# Editing a minibinder against ribosome hibernation promoting factor

The target is ribosome hibernation promoting factor from the Bacteroidota/Chlorobiota group.

Target sequence: MKINITSRHFKANDTLQEYVKGKLEDLSKYDEAILHADVILSFEDSANSVQRCEIILKLRDKTLTAKEDSDDFNKSVDMAVEKIETQVHKYKDKHKTEKYSDKDVYKTI

Starting binder sequence: DEALKEMLDQIAVLLQNMGGELGKPLNKPMYRFVRIVEKYKNDPPRLLREIRRLFRRLLREVPGVPEKFKEKFDQIMNDYEASQ

Co-folded model of the target and the binder:
């Protein structure tokens, strides 16, 4: 899985970059179908929560997104990754069910 | 301008490292910094003045900032100005 981290209008320090990379690399353990992940970090003025993490995860036939705000990038990254993980599990469950449909086998026969 | 970008990157890293050492993310100073850069990136003399004003305000608002951060800020700003 290819990971690209963008920090809008600022350079993220090493601690932040390493945290994001570690969290996203854990995602690759769940699905070989993940082509790449774009992570966008920004400071926003939203309800006094000003540290946003947006994750765009590209699968073969679908793009998954999550966007989370908090007062701490590590926390925002954690929440965005959790949201992405839920979507990945839902995506895999749909494809697992479609792959093993017994009704299609009986129609062939 | 690569020298300007390097100076801005060093200030951003300085503010983040300051927040880490103080145990609190300096969200308002960082947001102000990002807005100043967006607004004045094409006017370096104005940009430098606004960054210095931002840092002075930070030092008034945040107690207990270690002297090393002020010294590093001055070094970054002076190195850029000497390169011009």
């Amino acid at each position: 899985m290819k990971i690209n981290i963008t920090s809008r209008h600022f350079k993220a320090n090493d601690t932040l970059q390493e945290y994001v990379k570690g969290k996203l690399e854990d995602l690759s353990k769940y699905d070989e179908a993940i082509l790449h992940a774009d992570v966008i970090l920004s400071f926003e003025d939203s309800a006094n929560s000003v540290q946003r993490c947006e994750i765009i995860l590209k699968l073969r036939d679908k793009t998954l997104t999550a966007k989370e705000d908090s007062d701490d990038f590590n926390k925002s990254v954690d929440m965005a990754v959790e949201k992405i993980e839920t979507q990945v599990h839902k995506y895999k469950d749909k494809h697992k069910t479609e792959k093993y449909s017994d009704k299609d086998v009986y129609k062939t026969i | 301008d690569e020298a300007l970008k390097e100076m801005l990157d060093q200030i951003a890293v300085l503010l983040q490292n300051m927040g880490g050492e103080l145990g609190k993310p300096l969200n308002k100073p960082m947001y102000r910094f990002v807005r100043i850069v967006e607004k004045y990136k094409n006017d370096p003399p104005r940009l430098l003045r606004e960054i210095r004003r931002l840092f002075r305000r930070l030092l008034r608002e945040v107690p207990g900032v270690p002297e090393k951060f002020k010294e590093k800020f001055d070094q970054i700003m002076n190195d850029y100005e000497a390169s011009q």

Every structure and outcome here is predicted rather than measured, so real binding may differ.

## Trial 1

Problem: What verdict would you give V34S, in helix 2 of the starting binder, our first parent?

Solution: Unfavourable; predicted binding goes down. Serine replaces a branched hydrophobic side chain with a small polar one, which may cost packing. Neither design has a reliable placement on the target, so no particular contact can be blamed.

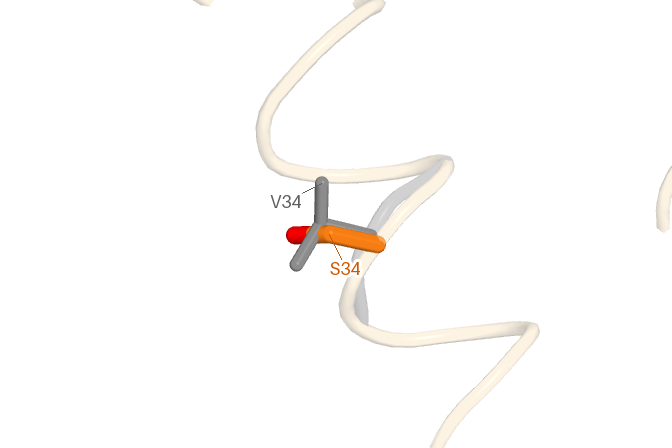
V34S, with the old side chain gray and the new one orange; target residues, blue in other close-ups, are too distant to be drawn. Dashes in these pictures mark polar contacts in a single prediction; the discussion ignores those that don't recur across predictions.

## Trial 2

Problem: Would you keep or drop a variant with Q16E in binder helix 1 and N27S in helix 2?

Solution: Drop it; modelled binding suffers. One neutral amide becomes an acid and the other a shorter hydroxyl side chain. Neither parent nor variant docks convincingly, and either edit could be responsible.

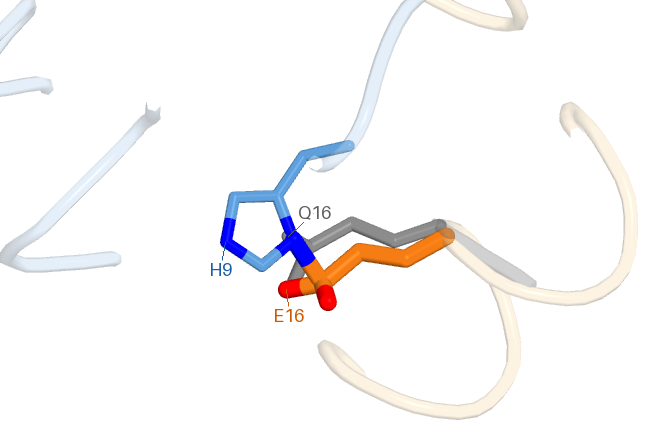
Q16E near target His9, with the parent laid onto the variant's pose.

## Trial 3

Problem: Is the variant with V13Y in helix 1 and E38L in helix 2 predicted to be the better binder?

Solution: No, it is predicted to be worse. An aromatic ring and a leucine offer more nonpolar surface, but the binder's position stays uncertain, leaving no contacts to explain the decline.

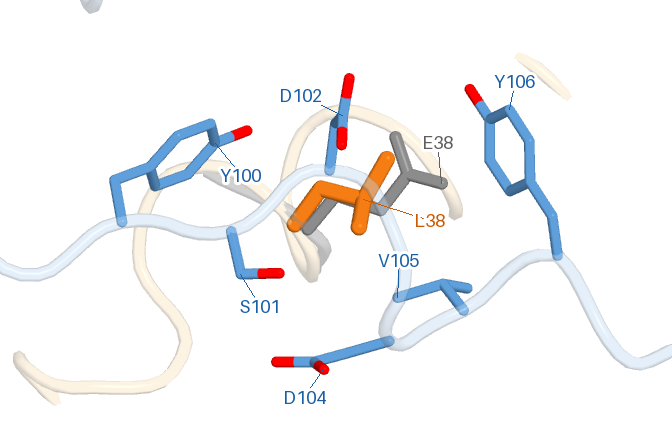
E38L near target Tyr100, Asp102, Val105 and Tyr106, with the parent overlaid.

## Trial 4

Problem: Do D9E in binder helix 1 and M30G in helix 2 hurt predicted binding?

Solution: Yes, the pair is expected to hurt. D9E lengthens a side chain while keeping its charge, whereas M30G removes one altogether. Glycine may loosen the helix, but the edits are not separated and neither design is placed with confidence.

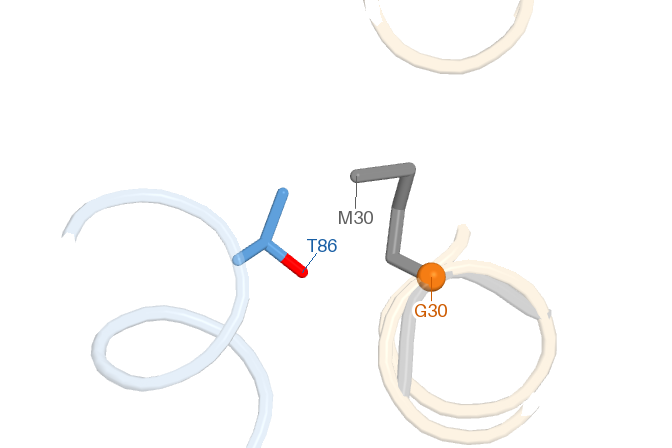
M30G near target Thr86, with the parent overlaid.

## Trial 5

Problem: How would you judge E38M, alone in binder helix 2?

Solution: Unfavourable; computed binding falls. Like leucine in trial 3, methionine replaces a negative charge with a hydrophobic chain. Glutamate may suit this position better, though there is no dependable complex to show why.

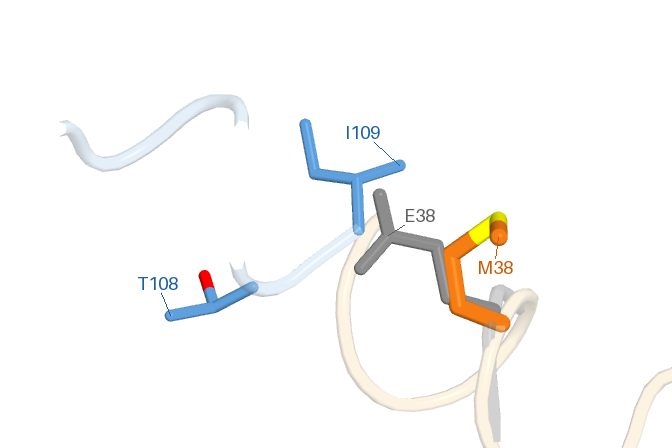
E38M near target Thr108 and Ile109, with the parent overlaid.

## Trial 6

Problem: Would you keep or drop N27T, in binder helix 2?

Solution: Drop it; predicted binding weakens. Threonine, like the serine tried earlier, offers a hydroxyl in place of asparagine's amide. The amide may matter, but the docking is unresolved both before and after.

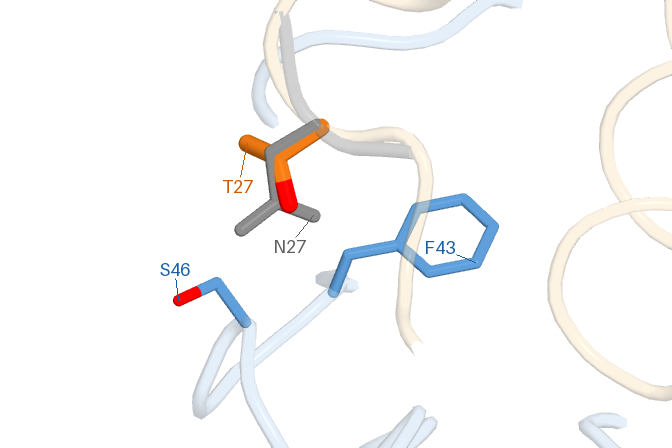
N27T near target Phe43 and Ser46, with the parent overlaid.

## Trial 7

Problem: Is P25N, in a binder loop, predicted to make a better binder?

Solution: No, the prediction is worse. Proline restricts the backbone, so asparagine may leave the loop more mobile. That is only an inference, since neither design settles on a site.

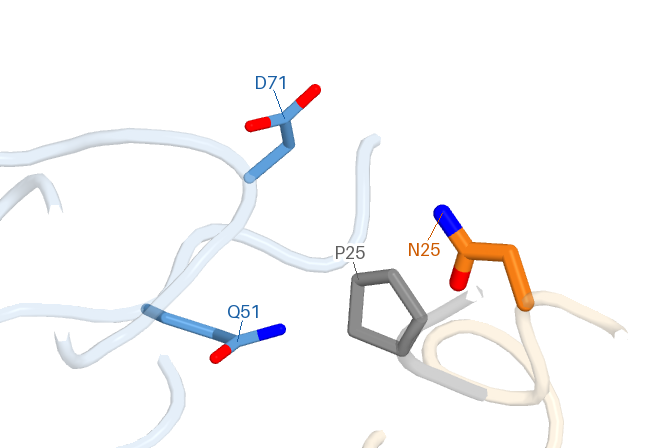
P25N with target Gln51 and Asp71.

## Trial 8

Problem: Do M30H and V34F, a turn apart in binder helix 2, hurt modelled binding?

Solution: Yes, they hurt it, and the starting design remains the parent. One position becomes more polar and its neighbour on the same face bulkier. Without a trustworthy pose for either design, the cause stays open.

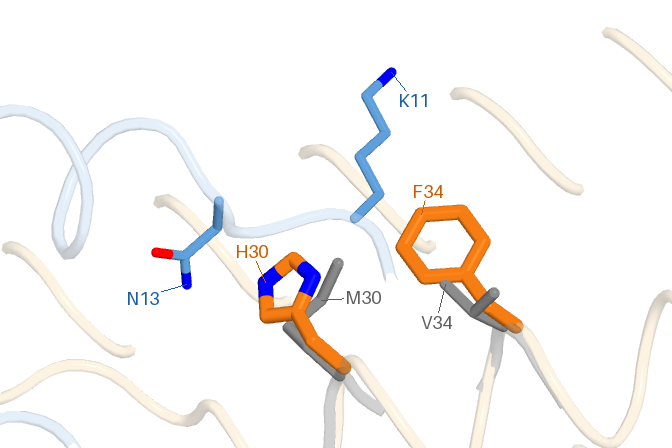
M30H and V34F near target Lys11 and Asn13, with the parent overlaid.

## Trial 9

Problem: What is your verdict on F33Y, in binder helix 2?

Solution: Strongly favourable; predicted binding rises sharply, and this variant becomes the parent. With Phe33 the binder has no clear placement. With Tyr33 it docks confidently, resting that ring against Phe10 in a target loop.

Two aromatic side chains make natural packing partners, but phenylalanine has a ring too. The only addition is a hydroxyl, and no hydrogen bond from it to the target is seen, so the contacts do not explain the size of the gain.

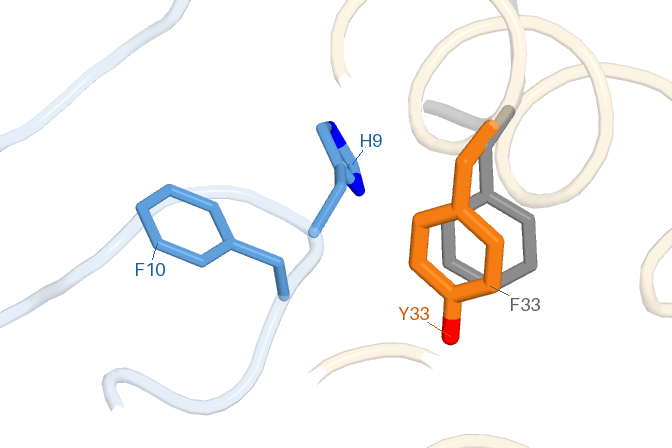
F33Y with target His9 and Phe10.

## Trial 10

Problem: Would you carry Q16L, in binder helix 1, forward or drop it?

Solution: Drop it; expected binding suffers badly. The parent's Gln16 lies against target Phe10, Ala12 and Asn13, and hydrogen-bonds to the backbone of Lys11 and Asn13. With leucine, the binder loses its defined pose.

Loops often leave backbone groups free for a polar partner. Leucine is similar in size to glutamine but its side chain cannot make those bonds, which probably explains the loss.

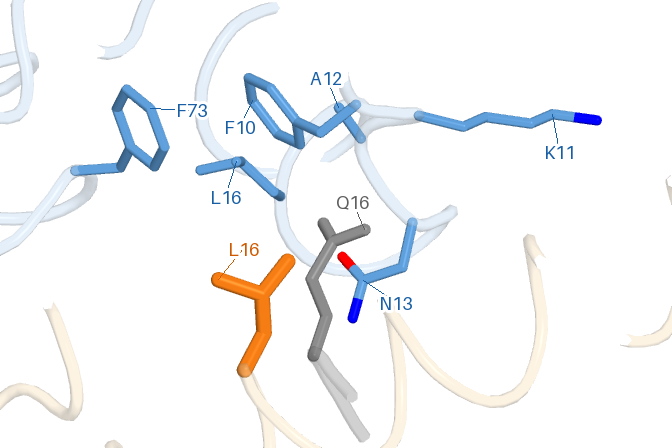
Q16L with target Phe10 through Asn13, Leu16 and Phe73.

## Trial 11

Problem: Is a binder with D9Y in helix 1 and Y31R in helix 2 predicted to beat the parent?

Solution: No, it is predicted to be far worse. In the parent, Asp9 touches target Lys11, while Tyr31 packs against target Asp45 and hydrogen-bonds to it. The variant can no longer be placed reliably.

Arginine might seem a good match for an aspartate, but it gives up the ring's packing surface, and D9Y removes a negative charge beside a lysine. Either change could do the damage.

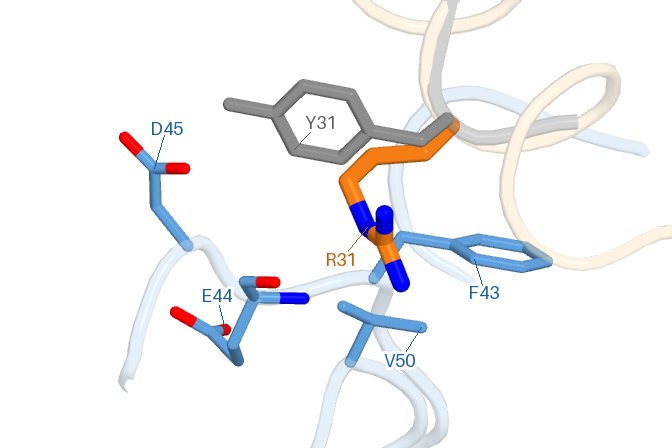
Y31R laid onto the parent's pose, with target Phe43, Glu44, Asp45 and Val50.

## Trial 12

Problem: Does Y33S, in binder helix 2, hurt computed binding?

Solution: Yes, severely. The parent's Tyr33 leans on target Phe10, and with serine the docking becomes uncertain. Serine has a hydroxyl without a ring, and the original phenylalanine a ring without a hydroxyl. Both fare far worse than tyrosine, suggesting that this position needs the two together.

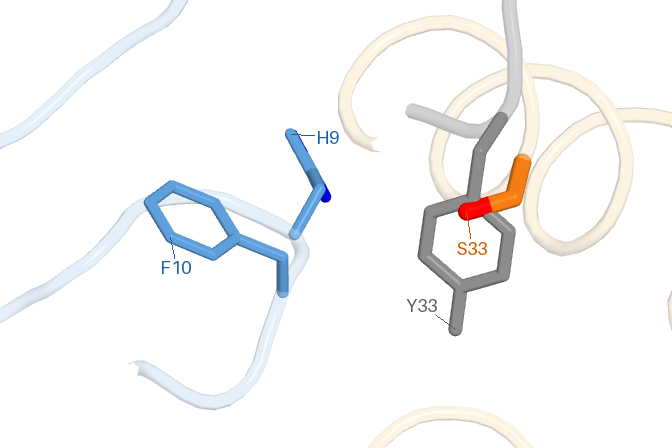
Y33S laid onto the parent's pose, with target His9 and Phe10.

## Trial 13

Problem: What verdict would you give V13E in binder helix 1 together with Q75K in helix 4?

Solution: Unfavourable; predicted binding goes down. Binder Val13 contacts target Lys11 and Asn13. Glutamate keeps the Asn13 contact, loses the one with Lys11 and brings its negative charge close to target Asp14.

Binder position 75 makes no consistent contact in either form. Repulsion and lost packing at position 13 are therefore the likelier causes, although that edit is not tested alone.

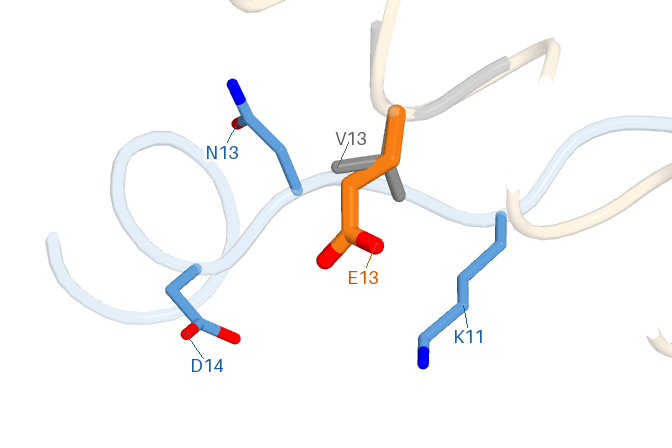
V13E with target Lys11, Asn13 and Asp14.

## Trial 14

Problem: Would you keep or drop Q16V, in binder helix 1?

Solution: Drop it; modelled binding falls steeply. Valine is short, branched and nonpolar, so it cannot reproduce the hydrogen bonds from binder Gln16 to the backbone of target Lys11 and Asn13, and the pose becomes unreliable. Two hydrophobic replacements of different sizes now point to the missing amide as the likely cause.

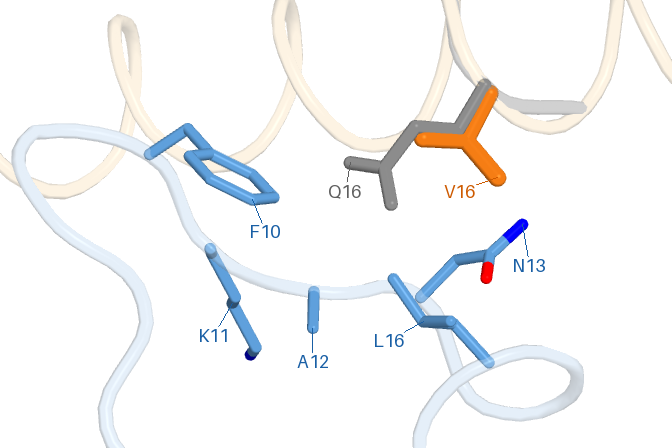
Q16V laid onto the parent's pose, with target Phe10 through Asn13 and Leu16.

## Trial 15

Problem: Is the variant with G20L in helix 1 and K41E in a loop predicted to be the better binder?

Solution: Yes, it is predicted to be better, and it becomes the parent. Binder Gly20 has no lasting contact with the target, whereas Leu20 reaches Thr15 in a target helix. Binder Lys41 also lacks a steady partner, and Glu41 only grazes target His9.

Leucine adds packing surface and favours a helix more than glycine does. That is a plausible source of the gain, but the charge reversal may also contribute.

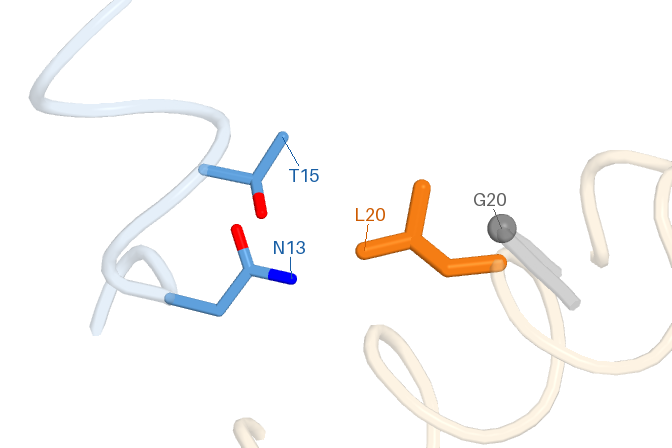
G20L with target Asn13 and Thr15.

## Trial 16

Problem: Do A12S in binder helix 1 and Y31F in helix 2 hurt predicted binding?

Solution: No, they help, and both pass into the new parent. Binder Ser12 keeps alanine's contact with target Phe10 and adds a hydrogen bond to the backbone of target Lys11. Binder Tyr31 sits against target Phe43 and Asp45; Phe31 keeps both and also reaches Ser46, Ser49 and Val50.

One hydroxyl is added where the backbone offers a partner, and another is removed, perhaps letting the ring settle more broadly. The credit belongs to the pair.

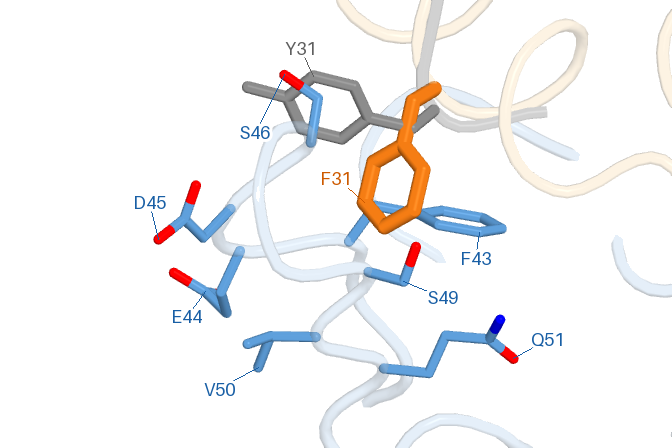
Y31F with target Phe43 through Ser46 and Ser49 through Gln51.

## Trial 17

Problem: How would you judge D9G with Q16V, both in binder helix 1?

Solution: Strongly unfavourable; expected binding drops a long way, and the parent stays. Glycine removes the side chain touching target Lys11, valine removes the amide bonded to the backbone of target Lys11 and Asn13, and no convincing pose remains. Q16V alone is very damaging in trial 14, so it may suffice here; the effect of D9G is unknown.

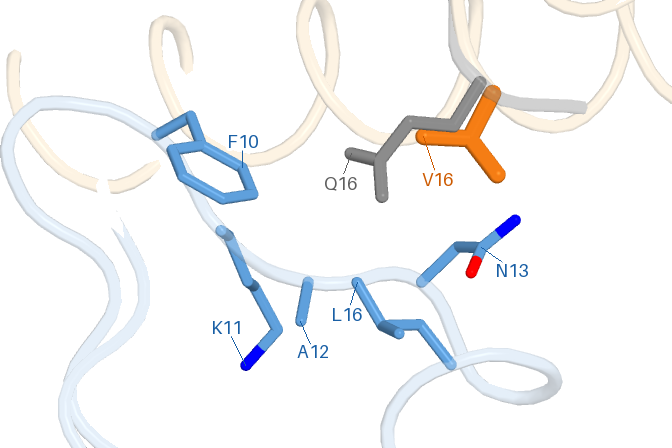
Q16V laid onto the parent's pose, beside target Phe10 through Asn13 and Leu16.

## What the target wants from a binder

The best design comes from trial 16 and carries A12S, G20L, Y31F, F33Y and K41E. It is predicted to bind far better than the start, with a confidently modelled interface.

Final binder sequence: DEALKEMLDQISVLLQNMGLELGKPLNKPMFRYVRIVEKYENDPPRLLREIRRLFRRLLREVPGVPEKFKEKFDQIMNDYEASQ

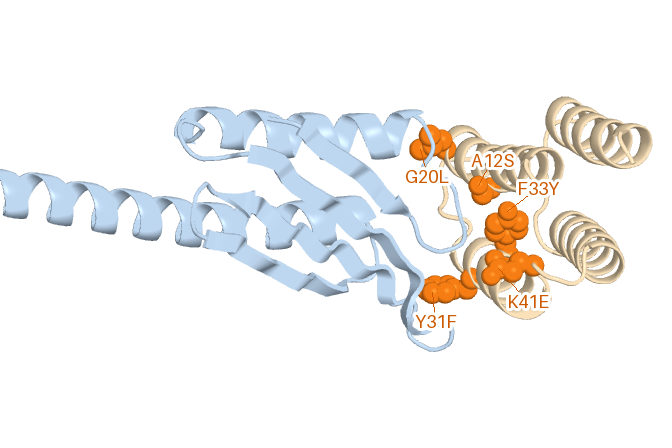
The final complex, with the target pale blue, the binder pale orange and side chains that differ from the start as orange spheres.

Along binder helix 1, the predictions favour neutral polar side chains that hydrogen-bond to the target loop around Lys11 and Asn13. Binder Gln16 has the strongest support, with Ser12 and Asn17 adding bonds to the same loop. Around them, binder Asp9 and Val13 pack against target Lys11, and the hydrophobic Leu20 extends the interface to target Thr15.

Along helix 2, they favour aromatic and hydrophobic packing. The clearest preference is tyrosine at binder position 33, against target Phe10. Binder Met30 and Val34 each bridge target Phe10 and Phe43, while binder Phe31 covers the strand and loop surface around target Asp45 and Val50. Binder Val37 and Glu38 meet target His9, and binder Asn27 hydrogen-bonds to target Gln51.

The predictions argue against replacing the binder's Gln16 with an aliphatic side chain, or taking either the ring or the hydroxyl from Tyr33. More tentatively, because the evidence comes from paired edits, they also disfavour arginine at binder position 31 and an acid at position 13, close to target Asp14.